Student: The target is a thioesterase domain-containing protein from the Terrabacteria group: MTEIPGLDGVLGVEHVELTADRVVVRFTIGAQHLQPFGIPHGGTYCTVHESTASLAGQIWLGTQGIVVGTNNSTDFIRQAKVGDTITTTATPIHRGRTQQLWHLESVGPDGKLVAQGQVRLANLDQPVPPEMVAQFEGR

The starting design is a 65-residue minibinder: GRYVEYVVELENKKGERRRLRVVVPDTPSAVEFAELLVDAIVRQAKRKGYTVISRSVRKIEEEDR

The two are predicted to dock like this:
Amino acid sequence: MTEIPGLDGVLGVEHVELTADRVVVRFTIGAQHLQPFGIPHGGTYCTVHESTASLAGQIWLGTQGIVVGTNNSTDFIRQAKVGDTITTTATPIHRGRTQQLWHLESVGPDGKLVAQGQVRLANLDQPVPPEMVAQFEGR
Amino acid sequence: GRYVEYVVELENKKGERRRLRVVVPDTPSAVEFAELLVDAIVRQAKRKGYTVISRSVRKIEEEDR
């Protein structure tokens, strides 16, 4: 059996602060984050923005339903380097009965913006399965 | 309080420390989810060599306190 955490685990995402109004995570650029020519893959930020917003929306929604991503728009602003610790923050733009919109910012160790964007979520009226939180265990 | 705050302090064998803070509205559904989430993150940290130093739960009036 392979030891495969969810995609966040593969990217080494560490949860720092998890509130209904703000989620903060971080990860350090390593080989798994790079595109073939040795610079960080833009998809890394898209993935972290998506998972960070989804977690934030799920915390806000609680067990009243489940959130699913419906759009991810991510701008790549500044190139990070191997060894940089990136901090990603999700803050809400809109949260309603059926949809949510979240703002994402990723900053490097100097606090300068490396990526930013928005993620839209749909709130589905379905029970939260126990397996949903297993992804934070790195399985 | 209007919110419930969970704080977990962790330390690995190298002495590196990690602090996790989770804050949710003080409602049954939010608290239920928060407890599942905190437990899952703590189990992940333990698999990476962390030990829980402290774990607290308290009611608070504002998220940013």
């Amino acid at each position: 059996m392979t030891e495969i955490p969810g995609l966040d685990g593969v990217l080494g995402v560490e949860h720092v602060e998890l509130t209904a109004d703000r989620v903060v995570v971080r990860f350090t650029i390593g080989a798994q984050h790079l595109q073939p020519f040795g610079i960080p893959h833009g998809g890394t930020y898209c993935t972290v923005h998506e998972s960070t917003a989804s977690l934030a929306g799920q915390i806000w929604l609680g067990t009243q339903g489940i959130v699913v991503g419906t759009n991810n728009s991510t701008d790549f602003i500044r190139q990070a380097k191997v060894g940089d610790t990136i901090t990603t923050t999700a803050t809400p733009i809109h949260r309603g009965r059926t949809q949510q919109l979240w703002h994402l910012e990723s900053v490097g160790p100097d606090g300068k913006l490396v990526a930013q964007g928005q993620v839209r979520l749909a709130n589905l009226d379905q029970p939260v399965p126990p397996e949903m939180v297993a992804q934070f265990e790195g399985r | 309080g209007r919110y419930v705050e969970y704080v977990v302090e962790l330390e690995n064998k190298k002495g590196e420390r990690r602090r996790l803070r989770v804050v949710v509205p003080d409602t049954p559904s939010a608290v239920e989810f928060a407890e599942l989430l905190v437990d899952a993150i703590v189990r992940q940290a333990k698999r990476k060599g962390y030990t829980v130093i402290s774990r607290s739960v308290r009611k608070i009036e504002e998220e940013d306190r």

Where do they meet?

Tutor: The binder's second strand pairs with the target strand running from E14 to T19. Its helix lies across target L55, I59 and T63 and reaches V133 to G138, near the target's C-terminus. These structures are computed rather than measured, so every effect on binding is a prediction too.

Student: The starting design is our baseline. In the binder, take R to M at position 18, F to I at 33, L to I at 36 and E to P at 63. On the target, R18 forms a salt bridge with E14, F33 covers Q58, I59, G62 and T63, L36 meets V133, and E63 lies against T19 and D21. Would this mutant lose grip?

Tutor: Yes, its predicted grip loosens. No reliable pose emerges, so contacts cannot tell us which substitution is responsible.

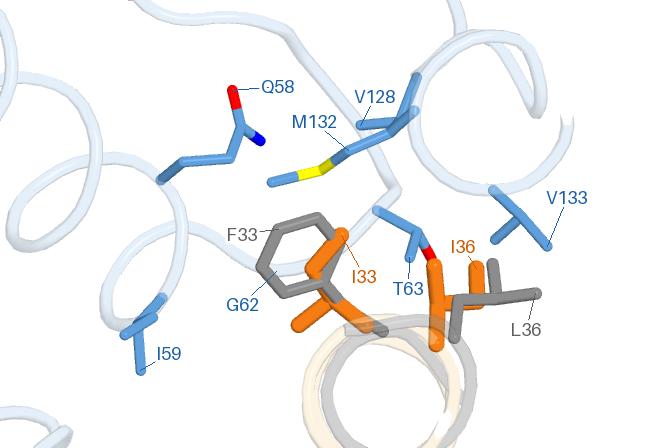
F to I at 33 and L to I at 36 near target I59, T63 and V133, with old side chains gray, new ones orange and target residues blue. Only one of the repeated predictions is pictured each time, with dashes for its possible hydrogen bonds; only those that persist from model to model count as bonds in the text.

Student: What happens to affinity with L to F at position 36, A to M at 40 and E to P at 63? L36 touches target V133, A40 touches V133 and E137, and E63 touches T19 and D21.

Tutor: Predicted affinity holds about steady, and the baseline stays. The pose shifts, with F36 against target M132, Q135 and F136, while M40 and P63 make no lasting contact. Binder R43 and R47 lose their bonds to target E137, perhaps offsetting the new packing.

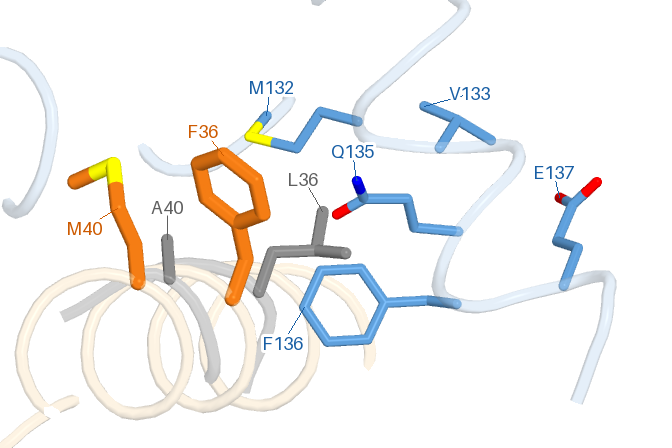
L to F at 36 and A to M at 40 near target M132, V133 and F136.

Student: Pair A to M at position 40 with Q to M at 44. A40 meets target V133 and E137, and Q44 meets F136, E137 and G138. Does this retain, exceed or fall short of baseline binding?

Tutor: It roughly retains it in the prediction and is not adopted. M40 rests on target F136, while M44 only grazes H15, so one contact may simply replace another.

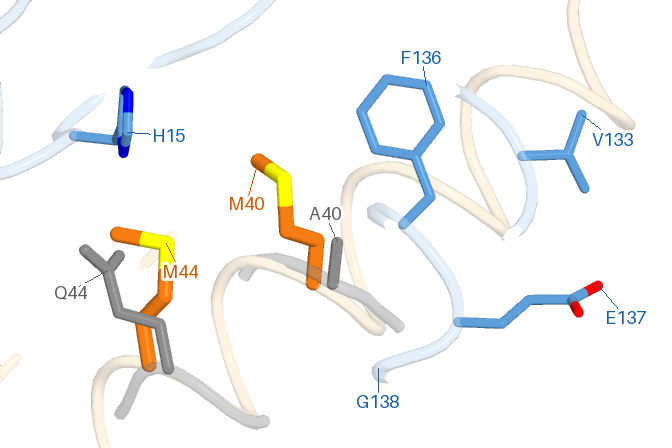
Q to M at 44 and A to M at 40 near target H15, F136 and E137.

Student: Would grip loosen with F to I at position 33, L to M at 36 and A to M at 40? F33 covers target Q58, I59, G62 and T63, the other two share V133, and A40 also meets E137.

Tutor: No, the modelled grip tightens, and this becomes the baseline. I33 keeps target G62 and T63, and both methionines reach F136. Binder I41 gains target L18, and R43 trades its E137 salt bridge for a hydrogen bond to the F136 backbone. Flexible nonpolar chains plausibly suit that aromatic ring, though no substitution earns the credit alone.

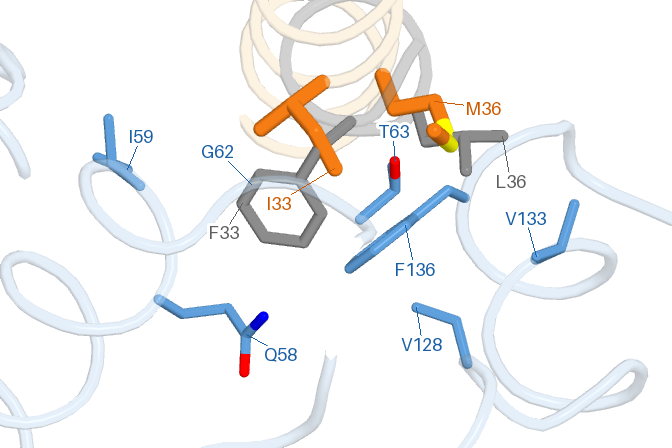
F to I at 33 and L to M at 36 near target G62, T63 and F136.

Student: How does affinity respond to L to F at position 20, V to A at 23, I to A at 33 and E to L at 63? On the target, L20 touches H15, V23 bonds to the L18 backbone and touches T19, I33 meets G62 and T63, and E63 hydrogen-bonds to T19 beside D21.

Tutor: Predicted affinity falls sharply. F20 moves to target V16, A23 keeps valine's contacts, A33 loses steady contact, and L63 stays close without the hydrogen bond. Lost packing and hydrogen bonding may both contribute.

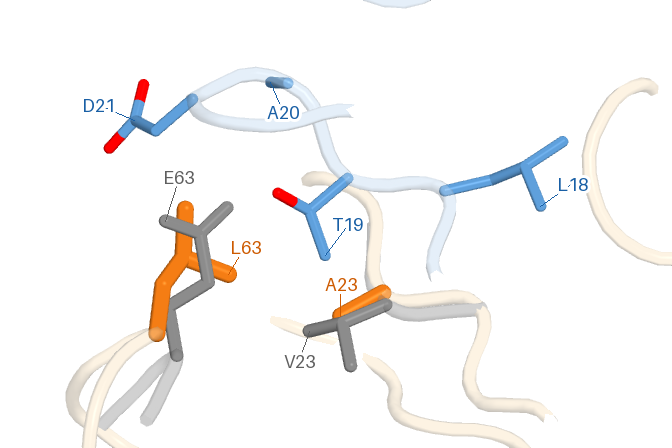
E to L at 63 and V to A at 23 near target L18, T19 and D21.

Student: Consider V to W at position 22 and I to M at 41. Both old residues touch target L18, and I41 also meets H15. Does the mutant match the baseline?

Tutor: Its computed binding falls far short, with no dependable pose. Tryptophan may be too bulky beside target L18, but its effect is not isolated.

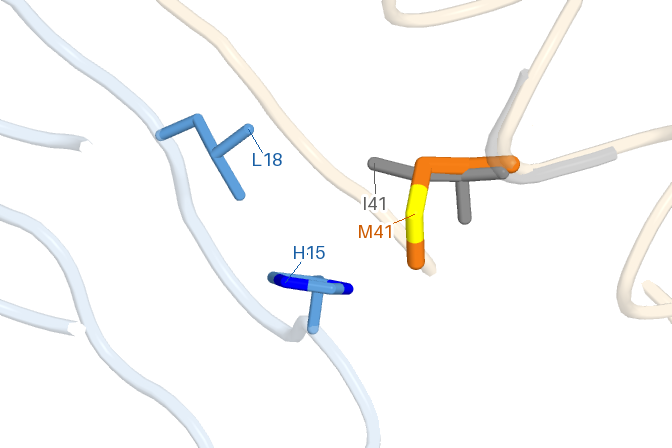
I to M at 41, laid onto the baseline pose beside target H15 and L18.

Student: Would the binder lose grip with R to I at position 19, L to N at 37 and D to Y at 64? R19 brushes target H15 and V16, L37 nestles against L18, L55 and I59, and D64 forms a salt bridge with target R22, near E17.

Tutor: Yes, the predicted grip is far looser, and the binder cannot be placed with confidence. A polar amide in that hydrophobic patch is a plausible cause, as is removing the salt bridge.

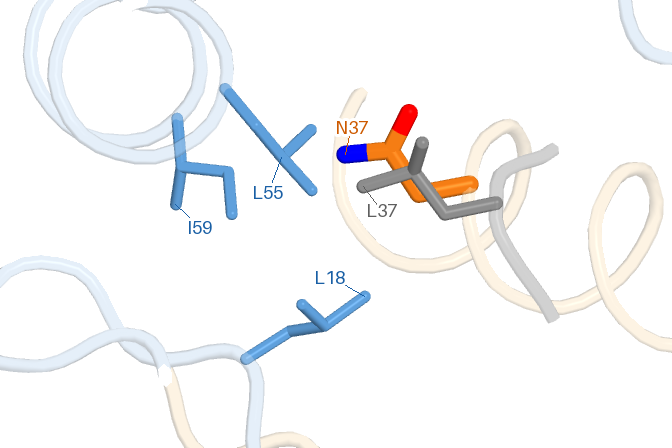
L to N at 37 near target L18, L55 and I59.

Student: What happens to affinity with L to G at position 20 and E to I at 63? L20 rests on target H15, and E63 bonds to T19 beside D21.

Tutor: It is predicted to fall steeply, and the pose is uncertain. Glycine removes a side chain and tends to destabilize strands, while isoleucine cannot make glutamate's hydrogen bond. Either could matter.

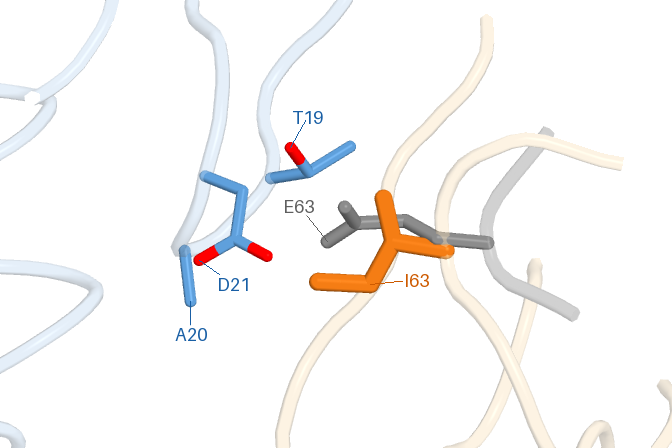
E to I at 63 near target T19, A20 and D21.

Student: Take M to F at position 36, which touches target F136, and E to P at 63, which bonds to T19. Does binding exceed, retain or fall short of the baseline's?

Tutor: It falls short in the prediction. F36 meets target M132, Q135 and F136, but binder M40 and R43 lose their hold on target F136, and P63 makes no stable contact. The new ring may gain its contacts at its neighbors' expense, though proline could also contribute.

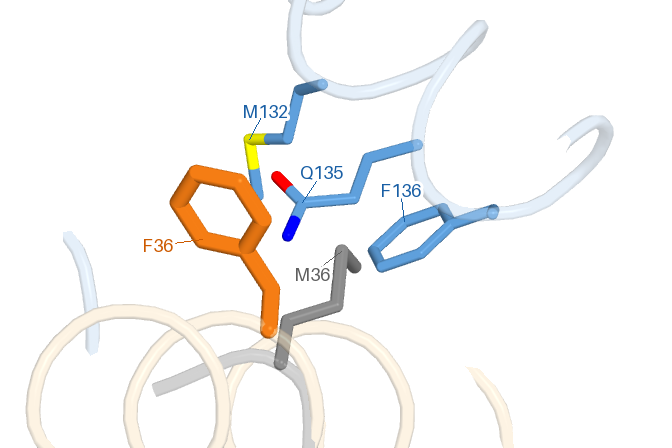
M to F at 36 near target M132, Q135 and F136.

Student: Would R to H at position 21 with D to E at 39 cost any grip? R21 makes backbone hydrogen bonds with target V16 and L18 and a salt bridge with E17, while D39 skims F136.

Tutor: Yes, the expected grip loosens greatly, and no trustworthy pose remains. Histidine is shorter and mostly neutral, so it probably replaces arginine poorly opposite target E17, but the two substitutions are not separated.

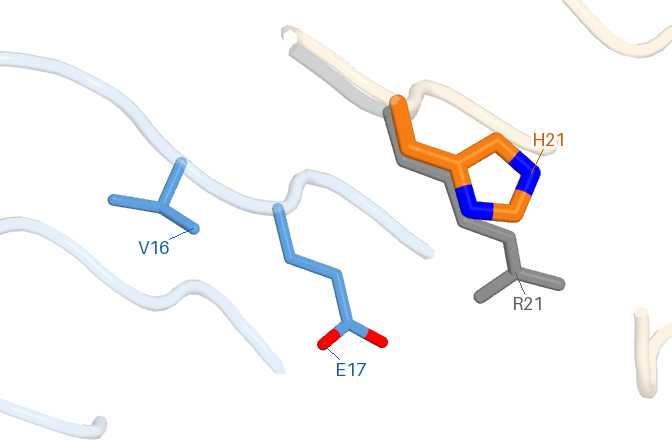
R to H at 21 near target V16 and E17.

Student: What about affinity with K to R at position 48 and K to P at 59? Neither lysine has a lasting target contact.

Tutor: Predicted affinity rises, and both join the baseline. R48 hydrogen-bonds to the backbone of target G9, while P59 stays off the interface. Binder R65 gains a salt bridge with target D21, and binder E63 no longer sits against that like charge. The new bond and better charge pairing may both help.

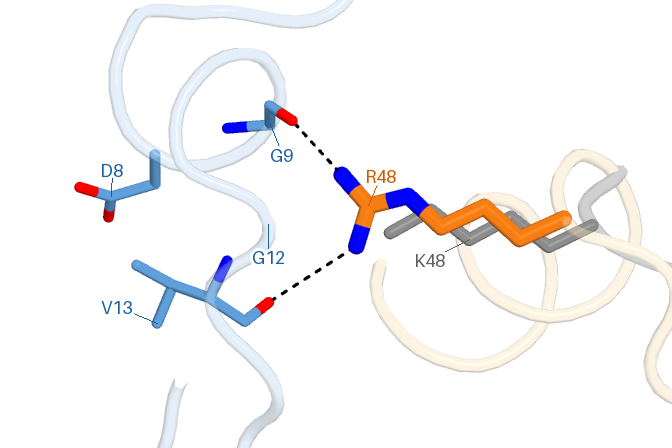
K to R at 48 near target D8, G9, G12 and V13.

Student: Binder Q44 now only grazes target H15. Does Q to E at position 44 retain, exceed or fall short of baseline binding?

Tutor: It is predicted to fall far short. E44 just brushes target G9, and binder R48 loses its bond there. Since the shape hardly changes, the negative charge is the likely problem.

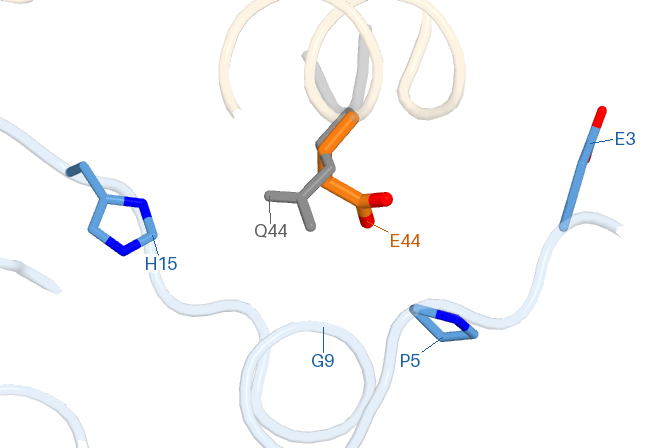
Q to E at 44 near target E3, G9 and H15.

Student: Would A to E at position 45 loosen the grip? That alanine has no regular partner on the target.

Tutor: No, the computed grip tightens, and E45 enters the baseline. It lightly touches target V13 and E14. Binder R18 gains a salt bridge with E14, although R48 loses its bond to G9. The benefit may be indirect, perhaps through positioning R18.

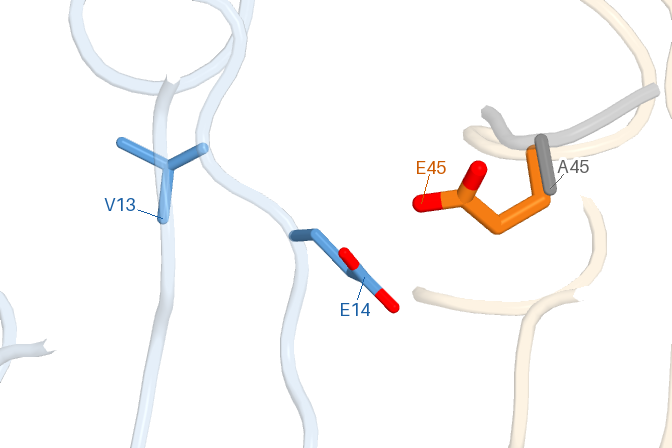
A to E at 45 near target V13 and E14.

Student: What happens to affinity with L to F at position 10, M to I at 36, Q to M at 44 and R to A at 47? L10 has no steady contact, M36 now rests on target V133, Q44 skims G9, V13 and H15, and R47 skims E3.

Tutor: Modelled affinity rises, and all four carry forward. F10 stays off the interface, I36 keeps target V133, M44 settles against H15, and A47 meets T2. Nonpolar packing in place of glancing polar contacts may explain the group's gain.

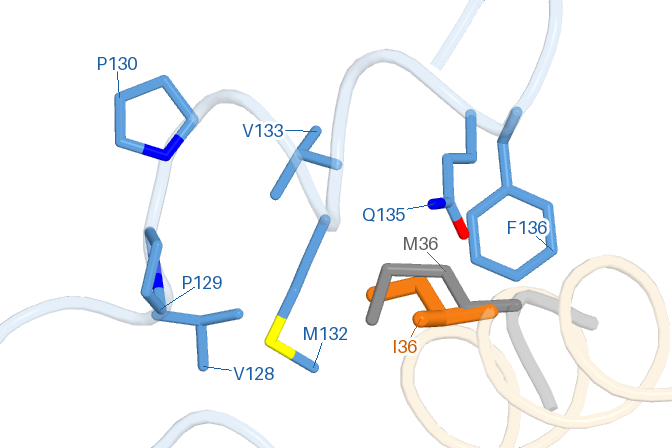
M to I at 36 near target M132, V133 and F136.

Student: Take V to H at position 23, S to L at 29, I to S at 33 and I to N at 41. On the target, V23 pairs with L18 and touches T19, S29 hydrogen-bonds to T63, I33 covers Q58, I59, G62 and T63, and I41 meets H15. How does binding compare with the baseline's?

Tutor: It falls far short in the prediction, without a convincing pose. Leucine lacks serine's hydroxyl, and three nonpolar side chains turn polar, so several contacts probably suffer together.

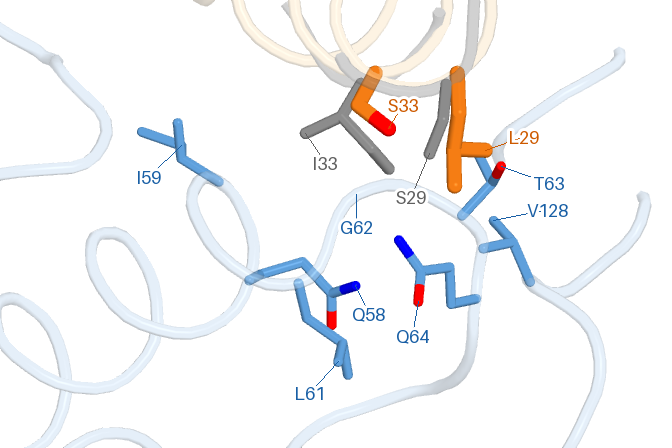
I to S at 33 and S to L at 29, laid onto the baseline pose near target I59, G62 and T63.

Student: Would grip weaken with A to E at position 34, E to D at 35 and A to S at 47? Of these, only A47 steadily touches the target, at T2.

Tutor: Yes, the predicted grip weakens greatly. S47 loses target T2, E34 finds no partner and D35 grazes F136, while binder R43 gains a bond to the Q135 backbone. These small changes do not readily explain so large a loss. Aspartate and serine may also destabilize the helix.

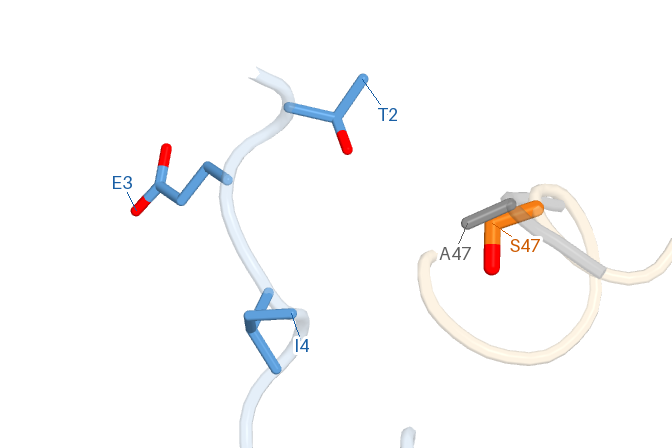
A to S at 47 near target T2, E3 and I4.

Student: How does affinity respond to I to M at position 36 and D to A at 39? I36 touches target V133, and D39 now has no persistent contact.

Tutor: Predicted affinity holds about steady, so the baseline stays. M36 touches target V133 and F136, and A39 remains out of contact. Position 36 appears to accept either side chain.

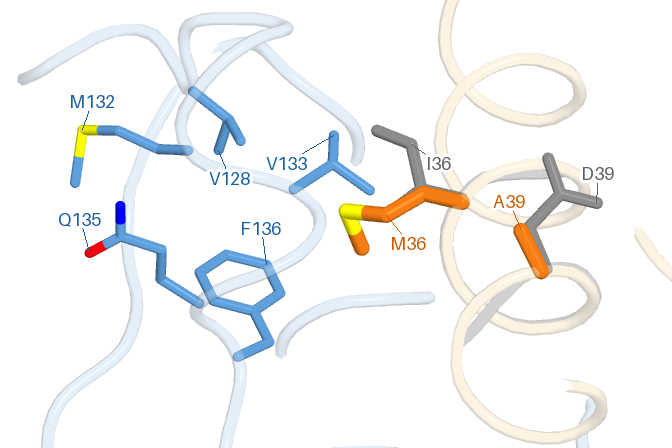
I to M at 36 and D to A at 39 near target V133 and F136.

Student: Which design comes out best overall?

Tutor: The current baseline, predicted to bind far better than the start: GRYVEYVVEFENKKGERRRLRVVVPDTPSAVEIAEILVDMIVRMEKARGYTVISRSVRPIEEEDR

It carries F10, I33, I36, M40, M44, E45, A47, R48 and P59, and its modelled interface is confident.

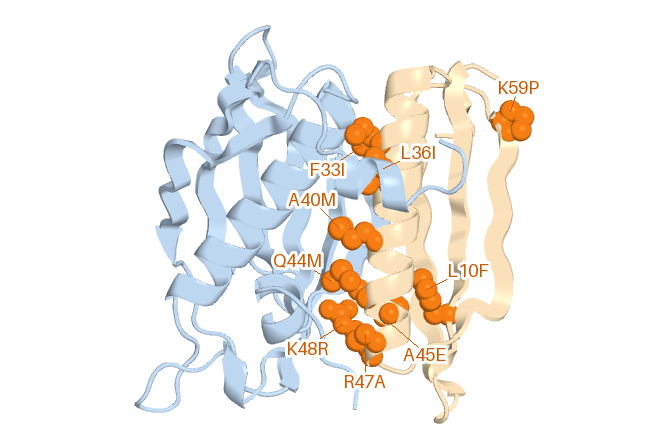
The whole final complex, with the target pale blue, the binder pale orange and side chains that differ from the start as orange spheres.

Student: What does this target want from a binder?

Tutor: The predictions favor a strand whose backbone at positions 21 and 23 pairs with target V16 and L18. Binder R18 and R21 supply positive charge opposite target E14 and E17, while L20, V22 and V23 lay modest hydrophobic side chains over H15, L18 and T19. In the tail, R65 pairs with target D21.

Along the helix, they favor S29 hydrogen-bonding to target T63, I33 and L37 covering the patch around I59, isoleucine or methionine at 36 against V133, and nonpolar I41 and M44 against H15. Binder A47 and R48 meet the target's N-terminal stretch, and glutamate helps at 45.

They argue most directly against glutamate at 44. Less certainly, because these substitutions come in groups, they disfavor polar residues at 33, 37 and 41, glycine at 20, histidine at 21 and great bulk at 22.